# A minibinder for a cupin domain, edit by edit

Our target was a cupin type-2 domain-containing protein from the Terrabacteria group. Its binding site combined beta strands with neighbouring loops, offering both nonpolar side chains and polar groups to an 82-residue helical minibinder.

The target sequence: MAADEFDQIFPLGEKNDSFAQYFTGQSYLAPLASGSVPVSNVSFEPGCRNNWHVHHGTAGGGDQILMCTAGSGWYQAEGEDAVSMEPGTVVRVPAGTKHWHGAKADSWFSHVAFITPGEDVSNEWLEPVTDEVYGRLPPNGANA

The starting binder: MTAEELVKILVKRKLTLQKFKEFLRENPEVAEVFEKMEEKNSGLEDYDQALWAIEQGQLPDYLSNPKGQEILAELLEEVINQ

Predicted starting complex, target first:
Amino acid sequence: MAADEFDQIFPLGEKNDSFAQYFTGQSYLAPLASGSVPVSNVSFEPGCRNNWHVHHGTAGGGDQILMCTAGSGWYQAEGEDAVSMEPGTVVRVPAGTKHWHGAKADSWFSHVAFITPGEDVSNEWLEPVTDEVYGRLPPNGANA
Amino acid sequence: MTAEELVKILVKRKLTLQKFKEFLRENPEVAEVFEKMEEKNSGLEDYDQALWAIEQGQLPDYLSNPKGQEILAELLEEVINQ
């Protein structure tokens, strides 16, 4: 499915070139709101996923809220089974949690996301999610 | 100061959100450049993505990629030379 054929309610945005080193596959970033709580739509081509990473913050900051709006994806925290994300799925990733998210092998995936505001908010990018790890996950429609 | 010089400073400083705000407060001439950049480019995809990186505390990661440096330099160049 070509990018312009993926039906979703938020903009696709531009290719995520500036962060491409932290993704396997092609993603797109569309900022939706700026200010104290910046909100974005992120879209992933089939098989695309980000590296393992951690959001840091104190004073309530650094939690990531992910809301799947289209397609089908995965969320996985270190040491836990991957969780299927479908339209309407909301995941709260607490600050300090090593995790990744991205599209299932047979589906595009989009989520709206924001990071809760606070102090010392930052992001720590880690290793890629290897094809070995990713390939053990079932195709579209199944929880791990 | 040129856009290229400013980007090199930002690359070296590795400023997360709080430290970036402090840097702007301590360097009002740079703060003015960023204010003009926002006025000129608000709503443009490249600017909105750069702003997103700053507001998410990911400016160091954005600038660790040569593409991010190139984009930010081009945006800054349009206002510094105005």

All the structures here, and every effect on binding, came from a computer's assessment of a predicted interface rather than from measurement.

At the outset, the binder's fourth helix lay against target residues including Phe19, Leu29, Pro31 and Pro38. Its fifth helix met the target's aromatic Phe19, Tyr22 and Trp125, and the following loop reached target Asp17 and Ser18. This design was our first running best.

## Gln49 to Tyr

Once Gln49 to Tyr was introduced, the predicted interaction between binder and target weakened. From the fourth helix, the glutamine had hydrogen-bonded to the backbone of target Glu14 and Leu29 and rested against Leu29 and Pro31. The candidate could not be placed reliably, but a large ring may have been too much for that space.

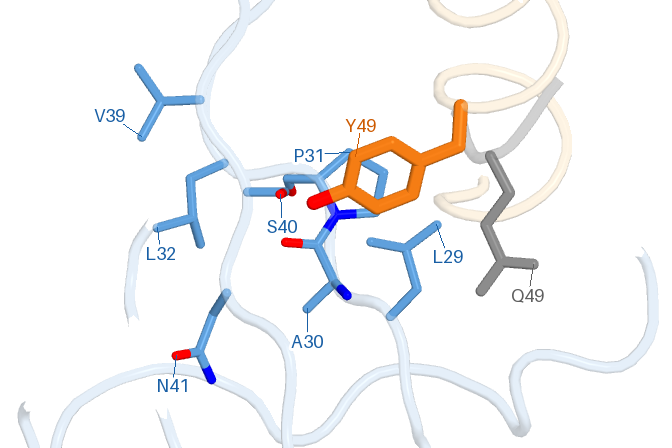
Gln49 to Tyr, laid onto the earlier pose, with the old side chain gray, the new one orange, and target residues including Leu29 and Pro31 blue. Throughout, dashed lines are the polar contacts of just the one model drawn; the text counts only contacts that most of the models share.

## Glu45 to Asp

With Glu45 to Asp, the computed affinity stayed about where it was. This fourth-helix glutamate had pressed against target Glu14, bringing like charges together. The shorter aspartate only grazed Glu14 but remained negative, and elsewhere binder Gln58 lost its hydrogen bond to target Asn123. The edit was not kept.

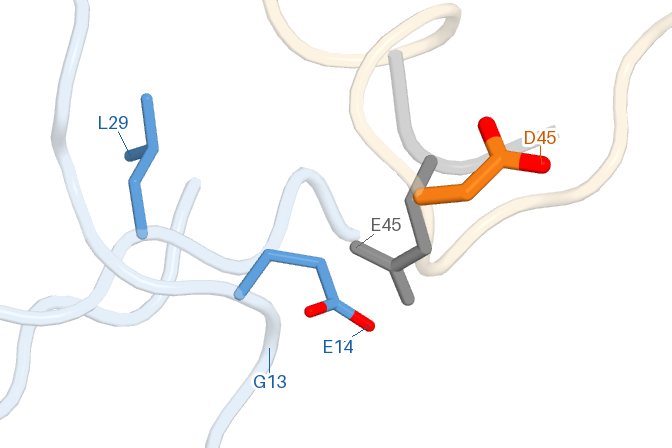
Glu45 to Asp beside target Gly13, Glu14 and Leu29.

## Trp52 to His and Asp61 to Ile

Against the running best, Trp52 to His with Asp61 to Ile was predicted to be weaker. Binder Trp52 had covered target Phe19, Leu29 and Ser40, while Asp61, in the fifth helix, had hydrogen-bonded to target Tyr22 and touched Trp125. No dependable pose emerged, and either the smaller ring or the lost polar group could have been responsible.

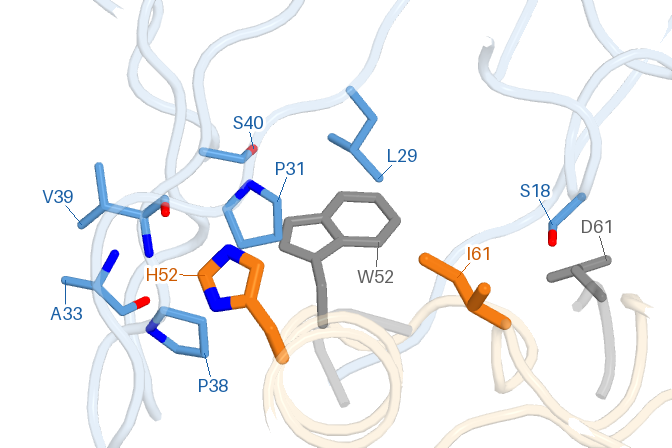
Trp52 to His and Asp61 to Ile, with target residues including Leu29, Pro31 and Ser40.

## Glu55 to Ile and Tyr62 to Phe

If Glu55 to Ile and Tyr62 to Phe were made, the binder was expected to bind worse. Glu55, in the fourth helix, had met target Ser34 and Pro38 and hydrogen-bonded to the backbone of Gly35. Binder Tyr62, in the fifth, had leaned on target Ser18 and Phe19. Both edits removed polar groups, but the new geometry was uncertain and their effects could not be separated.

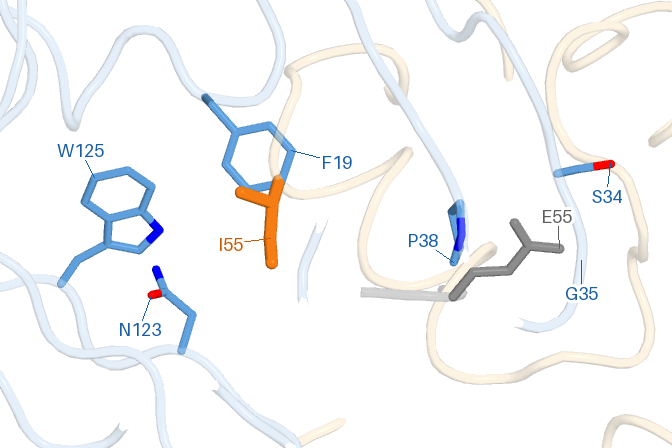
Glu55 to Ile, laid onto the earlier pose, with target residues including Ser34, Gly35 and Pro38.

## Thr16 to Val

Modelled binding strength for the Thr16 to Val candidate seemed lower than for the running best. This loop residue had only brushed target Val121 and Ser122, and valine exchanged its hydroxyl for a methyl group. Such slight contact, with no trustworthy new pose, did not explain the loss.

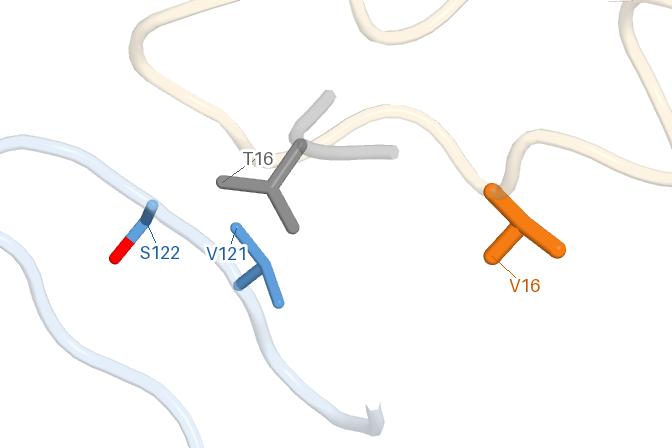
Thr16 to Val, laid onto the earlier pose near target Val121 and Ser122.

## Glu55 to Leu and Asp61 to Leu

Once Glu55 to Leu and Asp61 to Leu were introduced, the computed interaction weakened. Leucine side chains could not reproduce the acids' hydrogen bonds to the target's Gly35 backbone and Tyr22. That was one possible cost, although the complex was poorly defined and neither edit could be singled out.

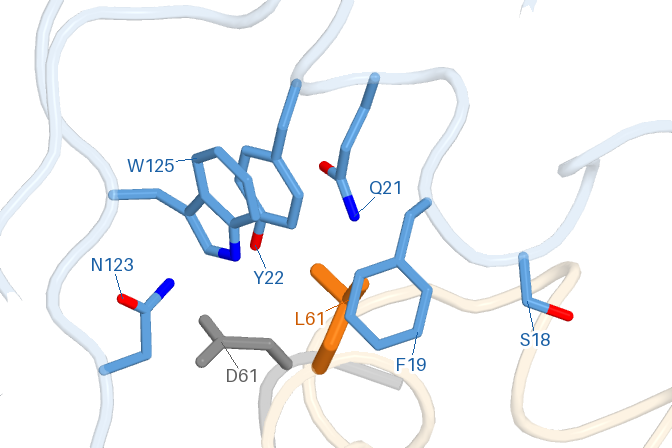
Asp61 to Leu, laid onto the earlier pose, with target residues including Tyr22, Asn123 and Trp125.

## Glu55 to Asn and Gln56 to Ala

With Glu55 to Asn and Gln56 to Ala, predicted affinity remained roughly unchanged. Both fourth-helix side chains became shorter, and Gln56 had scarcely reached target Pro38 and Ile115 to begin with. The tie suggested that neither original residue was essential, though the binder's placement was doubtful. The starting design remained the running best.

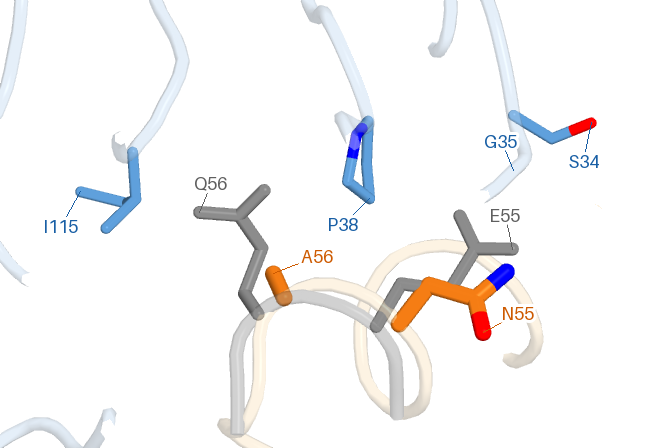
Glu55 to Asn and Gln56 to Ala beside target Ser34, Gly35, Pro38 and Ile115.

## Ser64 to Gln

Compared with the running best, Ser64 to Gln came out weaker in the prediction. The fifth-helix serine had hydrogen-bonded to target Gln21 and Tyr22. Glutamine was polar too, but perhaps too long to reach the same partners comfortably; there was no reliable structure to confirm this.

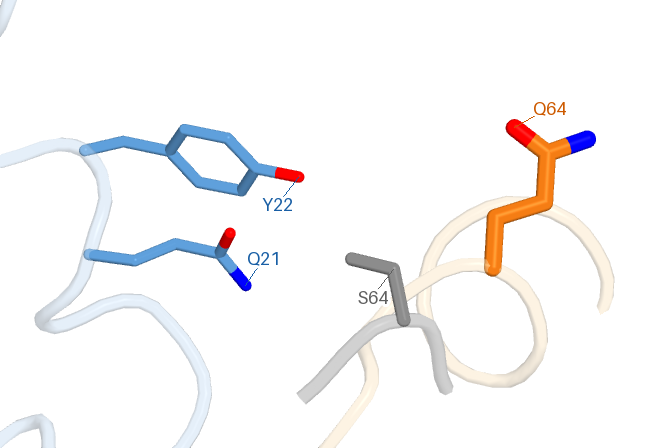
Ser64 to Gln beside target Gln21 and Tyr22.

## Asp61 to Asn and Gly68 to Ser

If Asp61 to Asn and Gly68 to Ser were made, the binder was expected to bind better. Asn61 stayed against target Tyr22 and Trp125, but traded the aspartate's hydrogen bond to Tyr22 for one to the backbone of target Asn123. Its amide offered a hydrogen-bond donor and no charge, which may have suited this aromatic patch. Ser68, in the sixth helix, only skimmed target Ser18, as glycine had.

Elsewhere, binder Gln49 gained a hydrogen bond to target Ser18 while losing its bond to Leu29 and its packing against Pro31, and binder Asn65 eased off Ser18. Neither edit could take sole credit, and both were carried into the new running best.

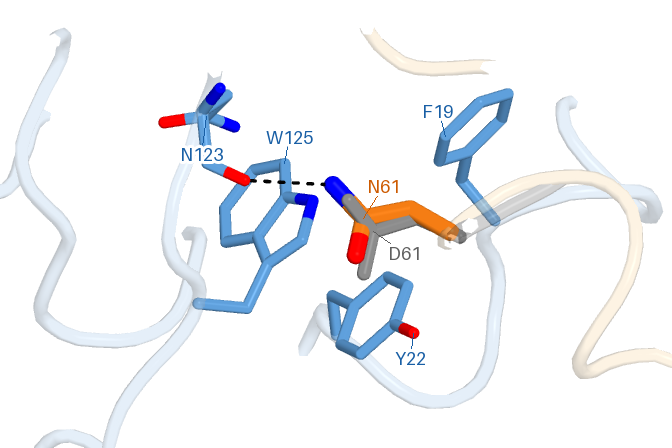
Asp61 to Asn among target Phe19, Tyr22, Asn123 and Trp125.

## Asn65 to Leu

Predicted binding strength for the Asn65 to Leu candidate seemed far lower than for the running best. This loop asparagine had hydrogen-bonded to the backbone of target Asp17 and Ser18. Leucine offered similar size without the amide, so losing those bonds was a plausible cause, though its own position was unresolved.

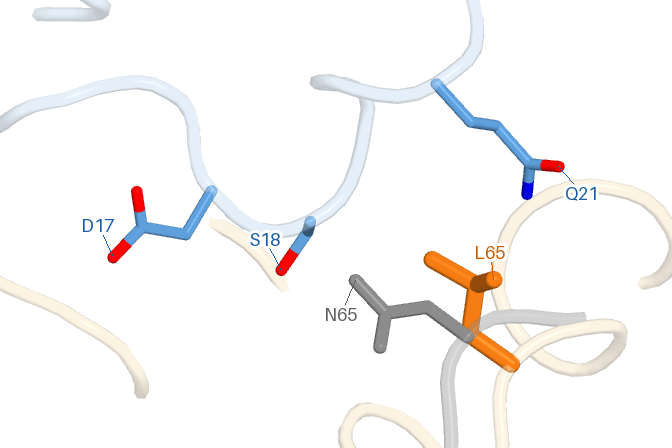
Asn65 to Leu beside target Asp17, Ser18 and Gln21.

## Gln56 to Phe and Gln58 to Ser

Once Gln56 to Phe and Gln58 to Ser were introduced, the modelled interaction weakened sharply. Gln56 had been peripheral, but Gln58, in the fifth helix, had lain against target Phe19 and Asn123 and hydrogen-bonded to Asn123 and Trp125. Serine was probably too short for that job. With no settled pose, the added phenylalanine also remained a suspect.

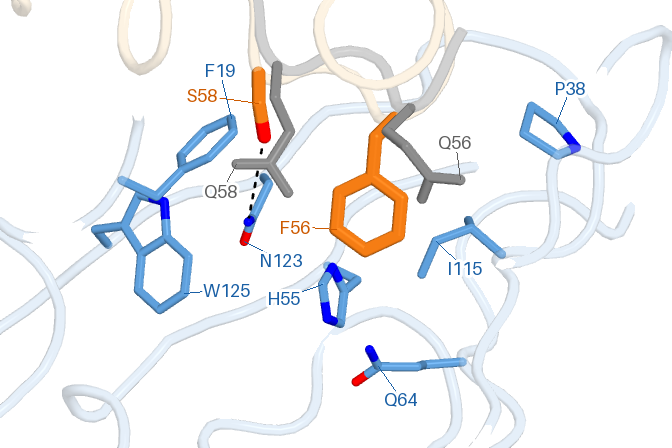
Gln56 to Phe and Gln58 to Ser, with target residues including Pro38, Ile115, Asn123 and Trp125.

## Gln58 to Val

Set against the running best, Gln58 to Val was computed to be much weaker. Here the position changed alone, to a short, branched side chain unable to hydrogen-bond with target Asn123 or Trp125. The new contacts were unclear, but the result suggested that glutamine's reach and amide mattered.

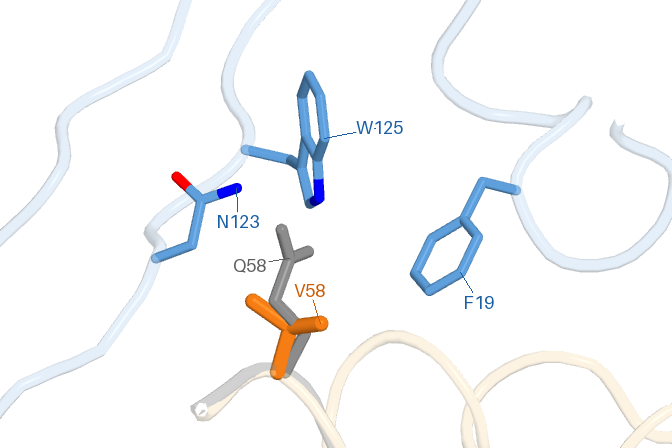
Gln58 to Val beside target Phe19, Asn123 and Trp125.

## Tyr62 to Ala

If Tyr62 to Ala was made, the binder was expected to bind far worse. A methyl group replaced the ring that had covered target Ser18 and Phe19. The candidate found no convincing arrangement, and the loss of that broad aromatic surface was the likely cost.

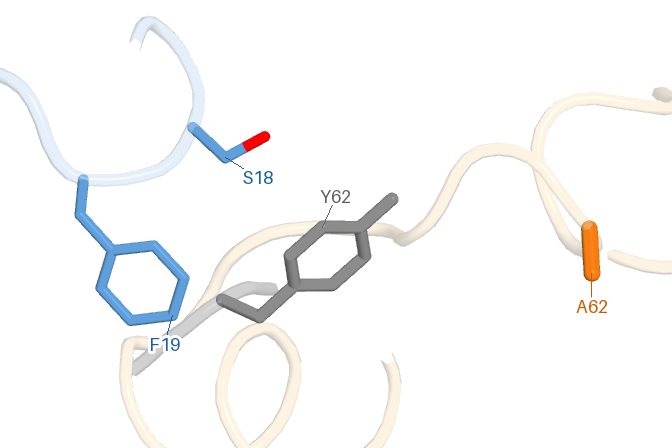
Tyr62 to Ala, laid onto the earlier pose beside target Ser18 and Phe19.

## Glu55 to Trp

Computed binding strength for the Glu55 to Trp candidate seemed about level with the running best. Tryptophan kept the contact with target Pro38 but gave up Ser34, while binder Gln49 settled against target Leu29 and binder Gln56 against Pro38. The position apparently had room for a large ring without rewarding it, and glutamate stayed.

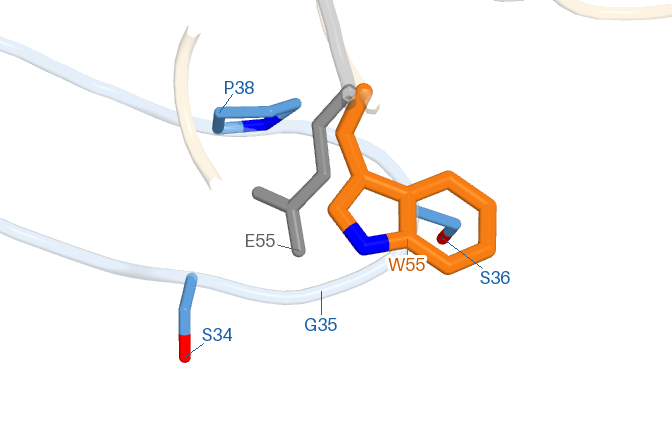
Glu55 to Trp beside target Ser34, Gly35, Ser36 and Pro38.

## Glu45 to Leu and Gln56 to Phe

Once Glu45 to Leu and Gln56 to Phe were introduced, the predicted interaction weakened. Leu45 still touched target Glu14, now without the like charge. Phe56 spread across target Pro38, Val39, Phe114 and Ile115, where glutamine had made little contact. Both changes looked reasonable, so the contacts did not account for the result: more packing was no guarantee of a better design.

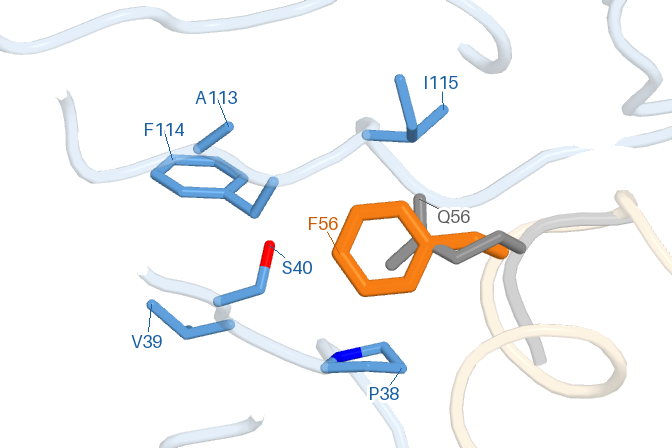
Gln56 to Phe, with target residues including Pro38, Val39, Phe114 and Ile115.

## Ser68 to Tyr

With Ser68 to Tyr, the modelled affinity fell steeply. Serine had sat at the fringe of the interface, just reaching target Ser18. A bulky ring may have crowded that loop or disturbed the binder's own helices, but the structure was too uncertain to tell.

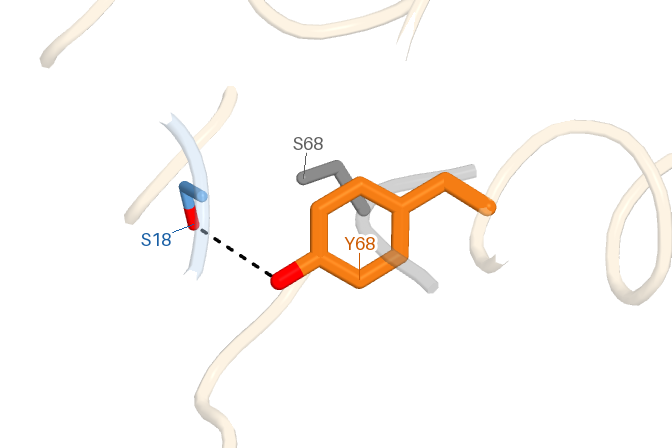
Ser68 to Tyr near target Ser18.

## Glu45 to Pro

Against the running best, Glu45 to Pro was predicted to be far stronger. Proline kept the contact with target Glu14 while removing the like charge, and binder Glu55 gained packing against target Gly35. Charge relief may have helped, yet leucine had also removed the charge, in a paired candidate that fared worse. Proline's rigid backbone may therefore have contributed too. This became the running best.

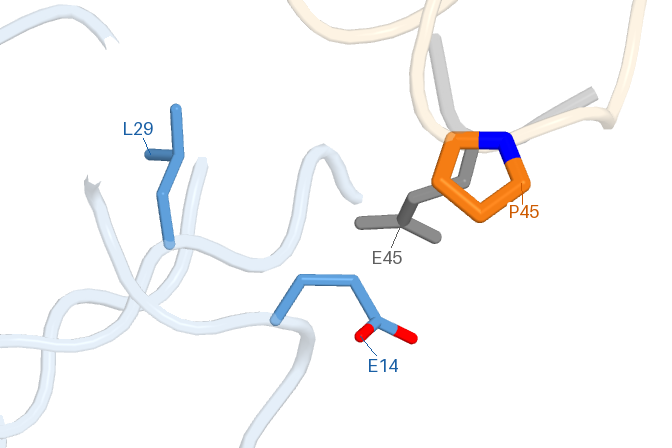
Glu45 to Pro beside target Glu14 and Leu29.

## Gln49 to Val

If Gln49 to Val was made, the binder was expected to bind better. By now the glutamine made only glancing contact with target Glu14, Lys15, Ser18 and Leu29. Valine nestled against Leu29 and Pro31, while binder Asp48 and Trp52 gained contact with target Pro31, and binder Leu51 with target Ser34. A compact nonpolar side chain apparently suited this patch, where the larger tyrosine had fared poorly in the starting design. The edit was kept.

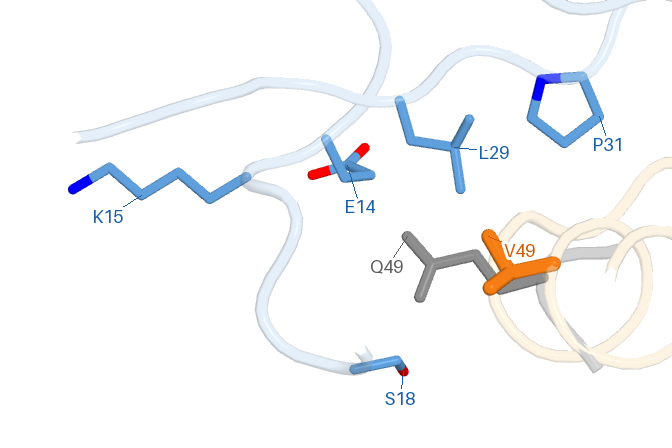
Gln49 to Val, with target residues including Glu14, Leu29 and Pro31.

## The overall best and what the target wanted

That last candidate was the overall best, combining Glu45 to Pro, Gln49 to Val, Asp61 to Asn and Gly68 to Ser. It was predicted to bind far better than the start, with a confidently modelled interface.

Its sequence: MTAEELVKILVKRKLTLQKFKEFLRENPEVAEVFEKMEEKNSGLPDYDVALWAIEQGQLPNYLSNPKSQEILAELLEEVINQ

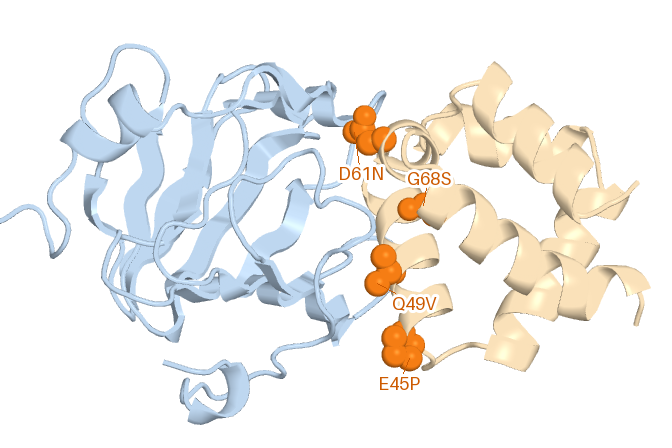
The whole final complex, with the target pale blue, the binder pale orange, and side chains that differ from the start as orange spheres.

So what did this target want? The predictions favored an aromatic centre, with binder Trp52 across target Phe19, Leu29, Pro31 and Ser40, and binder Tyr62 over target Ser18 and Phe19. The evidence was firmer for Tyr62, since Trp52 was never edited alone.

Around that centre, they favored polar side chains of suitable length: binder Gln58 for target Asn123 and Trp125, binder Ser64 for target Gln21 and Tyr22, and binder Asn65 for the target backbone at Asp17 and Ser18. The binder's neutral Asn61 and small Ser68 were favored as a pair, and in the final model the serine hydrogen-bonded to target Ser18.

Along the fourth helix, the predictions preferred proline to an acid at position 45, opposite target Glu14, and compact valine at 49, against target Leu29 and Pro31. Position 55 was more forgiving. They argued against nonpolar replacements at binder positions 58 and 65, removal of the ring at 62, a longer side chain at 64, and bulky rings at 49 or 68. On the weaker evidence of paired edits, they also discouraged phenylalanine at 56 and leucine or isoleucine at 61.